Designing a minibinder against a bacterial aspartyl-tRNA amidotransferase

The target was a bacterial protein annotated as aspartyl-tRNA amidotransferase, possibly a single domain of it. Its site was a largely helical surface where hydrophobic side chains lay among charged ones.

Target sequence: MDLKSTLHADLKDAMRHGEETRKSTIRMALSAIKLAEVEKNTQMDEAAYWAIIQKEIKARREAIEDAQKANRPELITQAEQEIKILQNYLPTALSQEELDMMAKDAISEVGATSIREMGQVMKILVSRIQGRATGDQVSQAVRKMLQ

On the target, Met28, Ser31, Ala32, Leu35 and Val38 formed a mostly nonpolar strip, bordered by Arg27, Lys34, Glu39 and Glu56. His8, Lys12, Met15 and Arg16 made up another patch.

Starting binder: MITEEVIEEVDRELDELIEALVRLLVRRGPGLPHRGKQRIVDFFNRIATDVIERLMRRRERQRARQ

The binder had 66 residues and faced the site with two helices. Structures and binding outcomes alike were computed with a model, not measured. Each trial mutated the incumbent, meaning the best design so far, and was compared with it.

Trial 1 put valine in place of Ile52, a second-helix residue with no consistent target contact. Computed binding was essentially unchanged, and the incumbent stayed. Valine did not engage the target either, so the shorter side chain probably had little to lose.

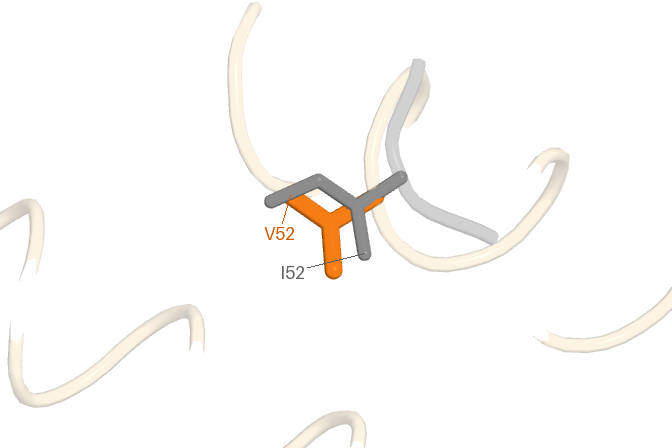
Valine in place of Ile52, with the old side chain gray and the new one orange; target residues, blue in close-ups, were too distant to draw here. Throughout, dashed lines are the polar contacts of just the one model drawn; the text goes by what most predictions agree on, which may be fewer bonds.

Trial 2 put serine in place of Glu53 on the second helix. The glutamate had formed a salt bridge with target Lys23 while lying near the like-charged target Glu20. Computed binding went up, and the variant became the incumbent. Serine only grazed target Met15 and Lys23. Elsewhere, binder Asp15 gained a salt bridge to target Lys34, binder Val41 settled against target Ser31 and Leu35, and binder Ile7 lost its packing. Relief of charge repulsion may have outweighed the lost bridge.

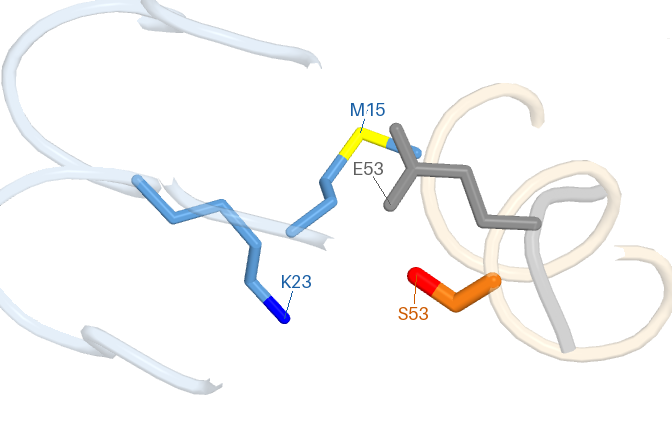
Serine in place of Glu53 beside target Met15 and Lys23, with the old binder overlaid on the new pose.

Trial 3 combined alanine in place of Val22, on the first helix, with leucine in place of Arg46, on the second. The valine had rested against target Leu35 and Val38, and the arginine against target Arg27. The variant was predicted to bind far worse and was dropped. Alanine kept the same partners, but leucine made no lasting contact. The binder shifted, losing its salt bridges to target Arg27 and Lys34. Either mutation could have caused the movement.

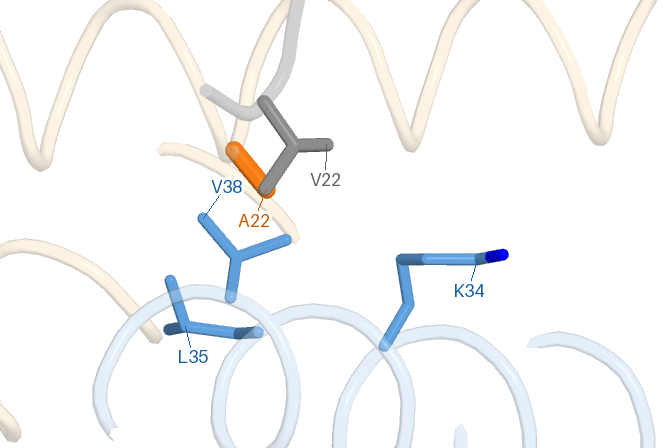
Alanine in place of Val22, with target Lys34, Leu35 and Val38.

Trial 4 introduced tyrosine in place of Lys37 and arginine in place of Asp42, both on the second helix. The lysine had leaned on target Leu35. The aspartate had made a salt bridge to target Arg27, a hydrogen bond to target Ser31 and a contact with target Met28. Computed binding went down sharply, and the variant could not be placed reliably on the target. A positive charge facing target Arg27 was a plausible cause, although the tyrosine may have contributed.

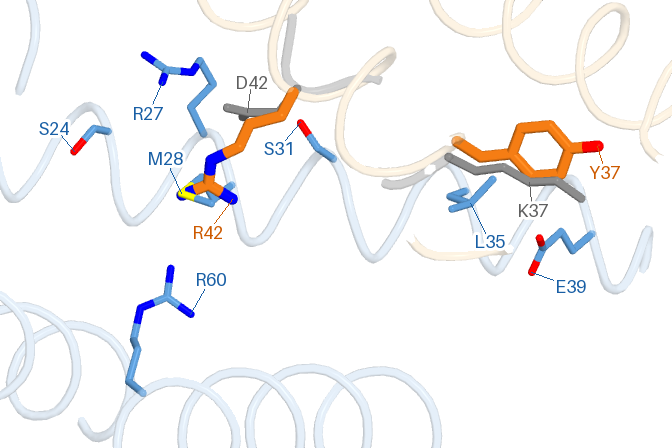
Tyrosine in place of Lys37 and arginine in place of Asp42, overlaid on the earlier pose near target Arg27, Met28, Ser31 and Leu35.

Trial 5 tested alanine in place of Ile18 and leucine in place of Ile52. The former isoleucine, on the first helix, had just brushed target Lys34, while the latter by now lay against target Met15. The result was a much poorer predicted binder. Neither new residue held a target contact, and binder Asp42 lost its hydrogen bond to target Ser31. Alanine may have weakened the packing between the binder's helices, or leucine may have fitted target Met15 less well.

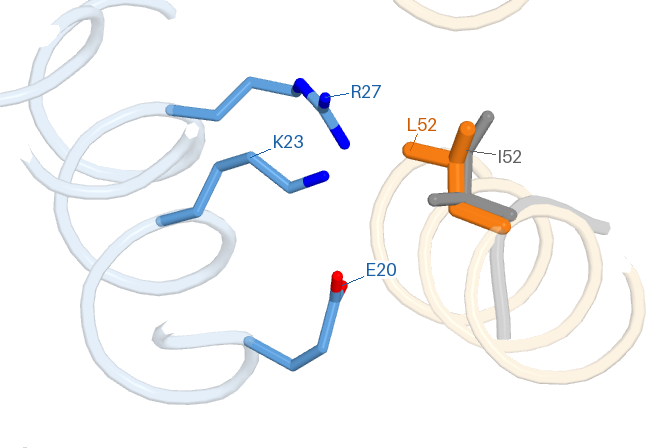
Leucine in place of Ile52 with target Glu20, Lys23 and Arg27, the old binder superimposed on the new pose.

Trial 6 placed arginine in place of Asp15, the first-helix residue that formed a salt bridge with target Lys34. Computed binding went down, so the aspartate was retained. Arginine sat close to the positive target Lys12, the pose moved, and binder Asp11 lost its bridge to that lysine. In this background, exchanging an attraction for a repulsion appeared to unsettle the interface.

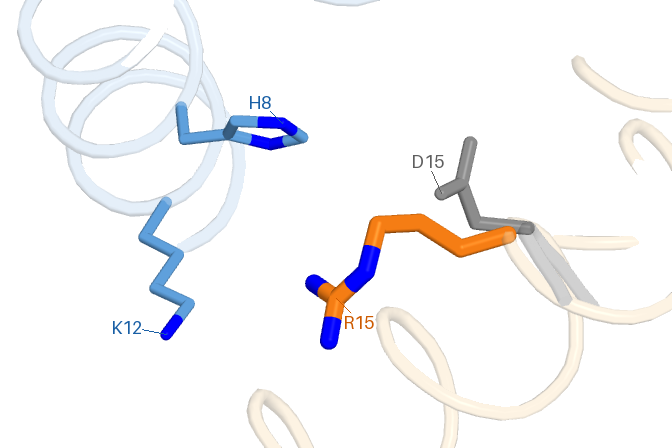
Arginine in place of Asp15 near target His8 and Lys12, with the old binder overlaid on the new pose.

Trial 7 used valine in place of both Asp42 and Ser53. The aspartate had engaged target Arg27, Met28 and Ser31, whereas the serine had scarcely reached the target. The variant was predicted to bind much worse and gave no dependable pose. Valine could supply neither the charge nor the hydrogen bond of aspartate, making position 42 the likelier cause, though the mutations were not separated.

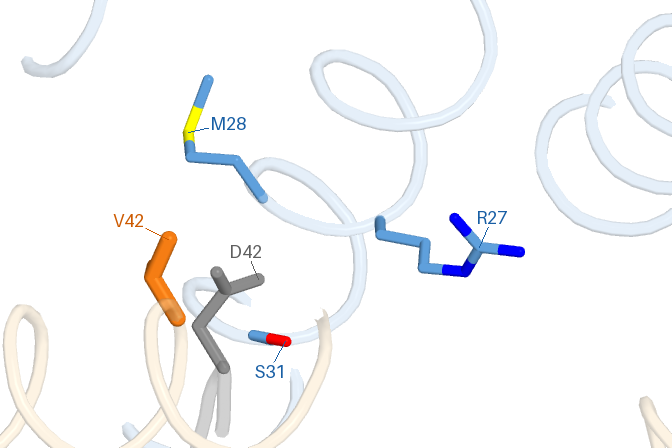
Valine in place of Asp42, with target Arg27, Met28 and Ser31.

Trial 8 paired aspartate in place of Glu4 with phenylalanine in place of Val22, both on the first helix. The glutamate had formed a salt bridge with target Arg16, and the valine had touched target Leu35 and Val38. Computed binding fell steeply, leaving the binder's position uncertain. The aromatic ring may have been too bulky for the space, or the shorter acid may have struggled to reach its partner.

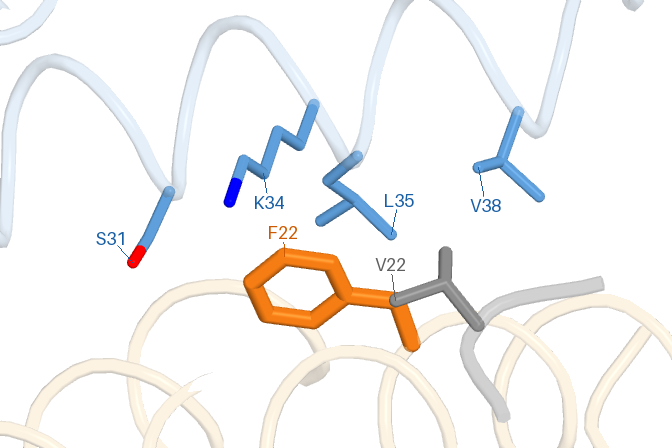
Phenylalanine in place of Val22, with target Ser31, Lys34, Leu35 and Val38.

Trial 9 brought isoleucine in place of Ala20 and leucine in place of Gln38. The alanine, on the first helix, had no regular target partner. The glutamine, on the second, had touched target Leu35 and hydrogen-bonded to target Glu56. This was a better predicted binder, and both mutations passed into the incumbent. Leucine nestled against target Met28, Ser31 and Ala32, while isoleucine stayed out of the interface. Covering the nonpolar strip probably helped, though an indirect effect of the isoleucine remained possible.

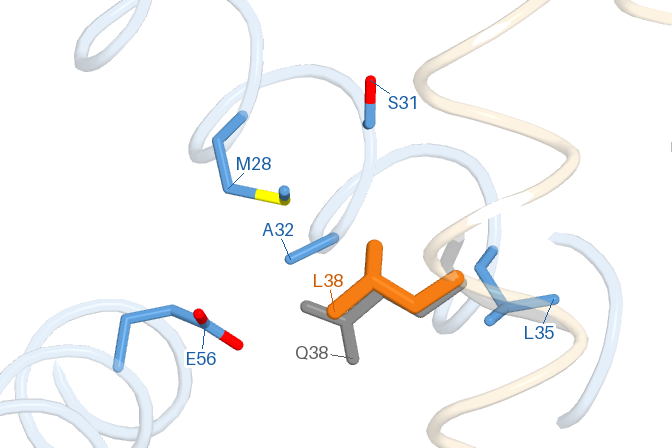
Leucine in place of Gln38, with target Met28, Ser31, Ala32, Leu35 and Glu56.

Trial 10 put valine in place of His34 and tyrosine in place of Ile52, far apart along the second helix. The histidine had contacted target Leu35 and hydrogen-bonded to target Glu39, and the isoleucine had rested on target Met15. Computed binding went down a long way, and no trustworthy pose emerged. Loss of the hydrogen bond or crowding by the tyrosine could each have been responsible.

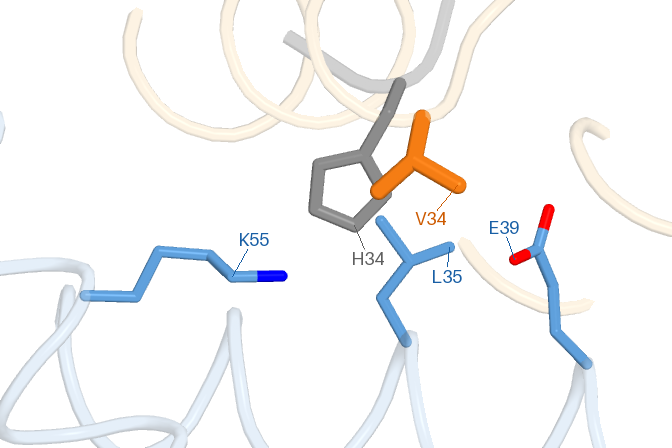
Valine in place of His34, with target Leu35, Glu39 and Lys55.

Trial 11 changed adjacent residues, with methionine in place of Val41 and glycine in place of Asp42. The valine had sat against target Ser31 and Leu35, beside the aspartate's bonds to target Arg27 and Ser31. The variant was a far poorer predicted binder, with no well-defined placement. Glycine removed the acidic group and may have loosened the helix, while methionine may have overfilled the valine's space.

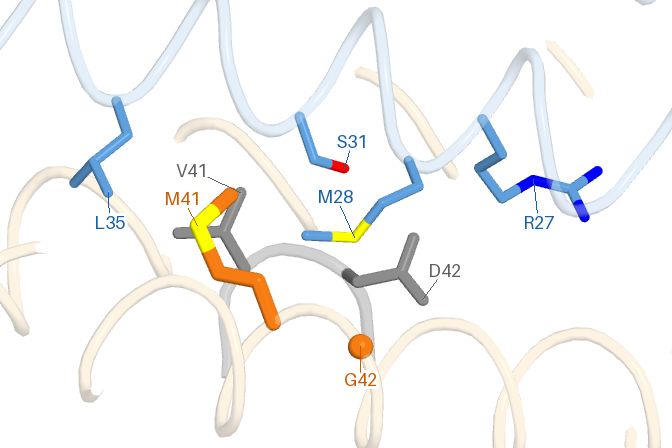
Methionine in place of Val41 and glycine in place of Asp42, with target Arg27, Met28, Ser31 and Leu35.

Trial 12 combined arginine in place of Asp15 with serine in place of Arg46. The old residues had respectively bridged to target Lys34 and lain against target Arg27. The variant was predicted to bind better and became the incumbent. Binder Arg15 lay along target His8 and hydrogen-bonded to it, though still near target Lys12. Serine kept contact with target Arg27, and binder Asp42 added packing against target Ser31. Since the same arginine mutation had lowered computed binding in trial 6, context evidently mattered. Removing a positive charge beside target Arg27 may have supplied the gain, or the mutations from trial 9 may have helped accommodate binder Arg15.

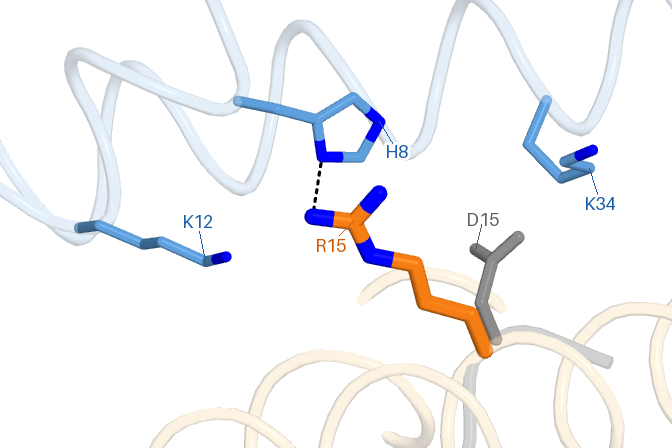
Arginine in place of Asp15, with target His8, Lys12 and Lys34.

Trial 13 tested methionine in place of Glu19, on the first helix, and tyrosine in place of Asp42. These acids had formed salt bridges with target Lys34 and Arg27, respectively. Computed binding dropped heavily. Methionine only skimmed target Lys34 and Val38, while tyrosine touched target Arg27 and Met28 and hydrogen-bonded to the arginine. Neutral contacts apparently could not replace the charge pairing and the bond to target Ser31.

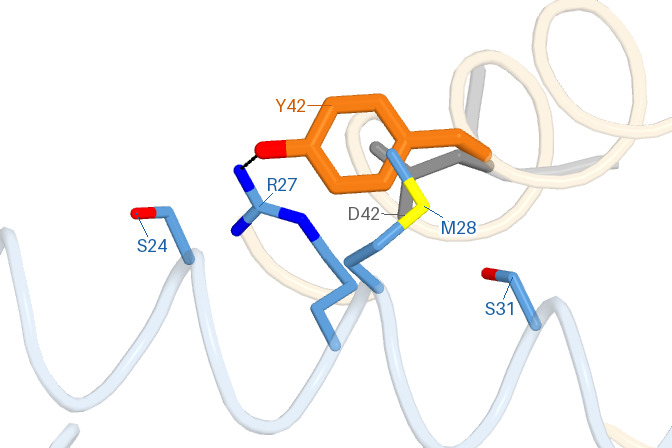
Tyrosine in place of Asp42, with target Ser24, Arg27, Met28 and Ser31.

Trial 14 introduced glycine in place of Glu4 and proline in place of Asp42, the respective salt-bridge partners of target Arg16 and Arg27. This design was predicted to bind far worse, and its pose was unresolved. Both acids were gone, and proline in mid-helix probably distorted the backbone as well.

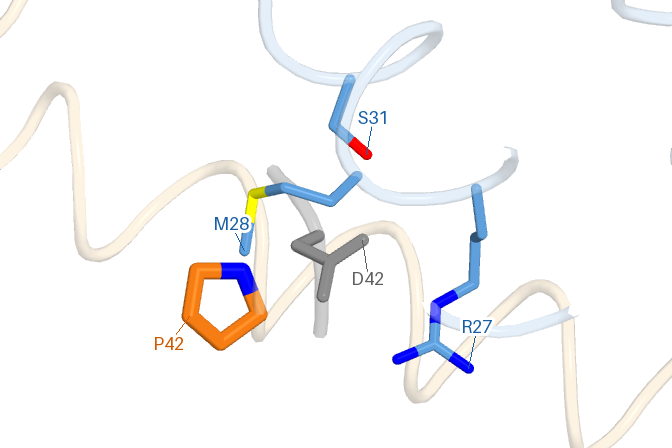
Proline in place of Asp42, overlaid on the earlier pose with target Arg27, Met28 and Ser31.

Trial 15 put aspartate in place of Leu38, which had covered target Met28, Ser31 and Ala32. That mutation alone sent computed binding far down and left no credible pose. Glutamine and leucine had both been accommodated here, so the likely problem was burying a negative charge on a nonpolar surface near target Glu56.

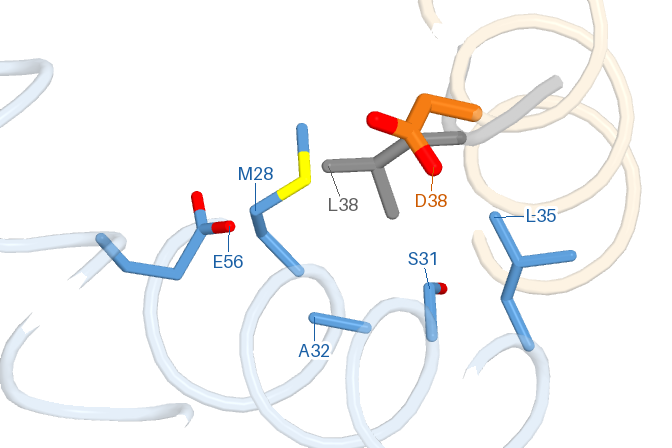
Aspartate in place of Leu38, overlaid on the earlier pose with target Met28, Ser31, Ala32, Leu35 and Glu56.

Trial 16 paired aspartate in place of Glu8, on the first helix, with phenylalanine in place of Met56, on the second. The glutamate had bridged to target Lys12, and the methionine had lain across target Lys12, Met15 and Arg16. Computed binding held about level, so the incumbent remained. Both replacements kept their predecessors' partners, suggesting some freedom in side-chain shape at these positions.

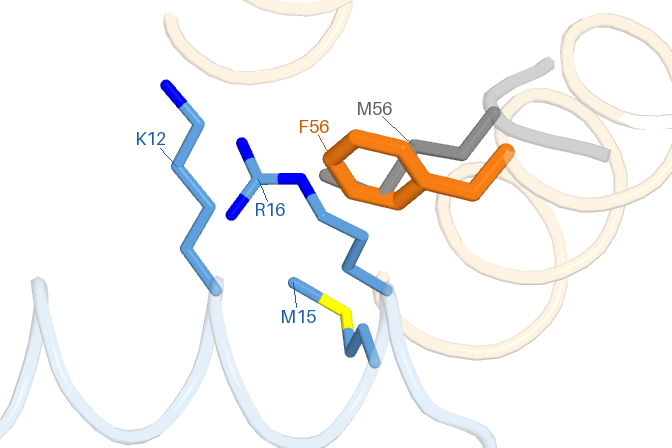
Phenylalanine in place of Met56, with target Lys12, Met15 and Arg16.

Trial 17 put tryptophan in place of Glu8, a salt-bridge partner of target Lys12. The variant was predicted to bind about as well and was not adopted. Tryptophan found no stable contact, and binder Asp11 and Met56 also lost their contacts with target Lys12. Those interactions may have mattered little, or their loss may have been offset because binder Arg15 no longer sat near that lysine.

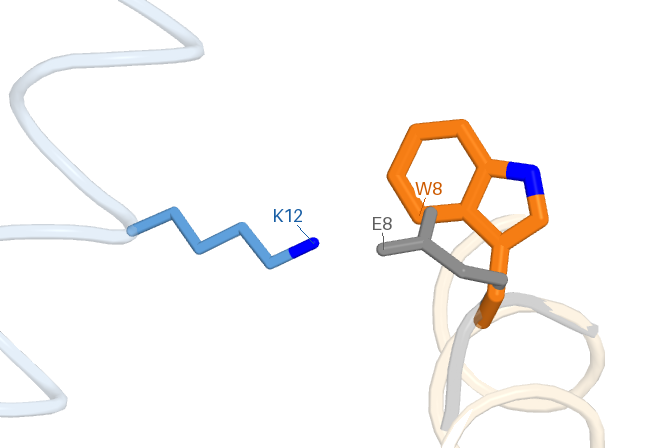
Tryptophan in place of Glu8, with target Lys12.

The best design overall came from trial 12 and was a far better predicted binder than the start. It carried arginine in place of Asp15, isoleucine in place of Ala20, leucine in place of Gln38, serine in place of Arg46 and serine in place of Glu53.

Final binder: MITEEVIEEVDRELRELIEILVRLLVRRGPGLPHRGKLRIVDFFNSIATDVISRLMRRRERQRARQ

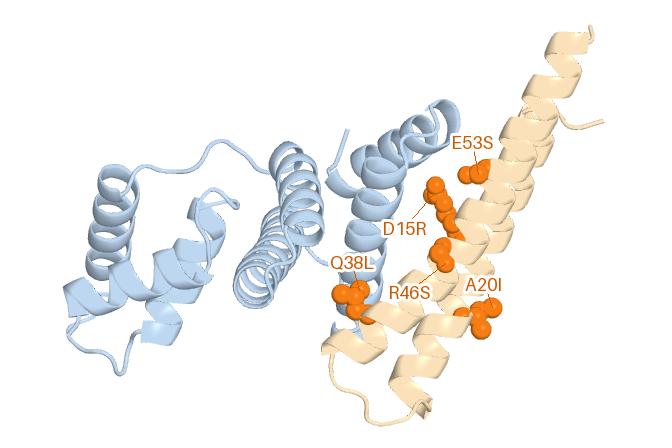
The final complex, with the target pale blue, the binder pale orange and side chains that differed from the start as orange spheres.

The predictions favored an interface centered on the binder's second helix, with a hydrophobic residue such as leucine at position 38 against target Met28 and Ala32, and aspartate at 42 facing target Arg27 and Ser31. Every variant lacking that aspartate was a much poorer predicted binder, although each also carried another mutation. Around this center, binder Val22, His34 and Val41 covered the target's strip near Leu35 and Val38, binder Ile52 and Met56 covered target Met15, and binder Glu4 and Glu19 paired with target Arg16 and Lys34. Their individual contributions were not isolated.

The predictions also favored a small neutral side chain where like charges had faced each other, at binder position 53 and, less certainly, 46. Position 8 was permissive, while arginine at 15 was acceptable only alongside other changes. The clearest thing to avoid for computed binding was an acid at 38, followed, on the evidence of paired mutations, by replacing the aspartate at 42 or markedly changing the size of the valine at 22.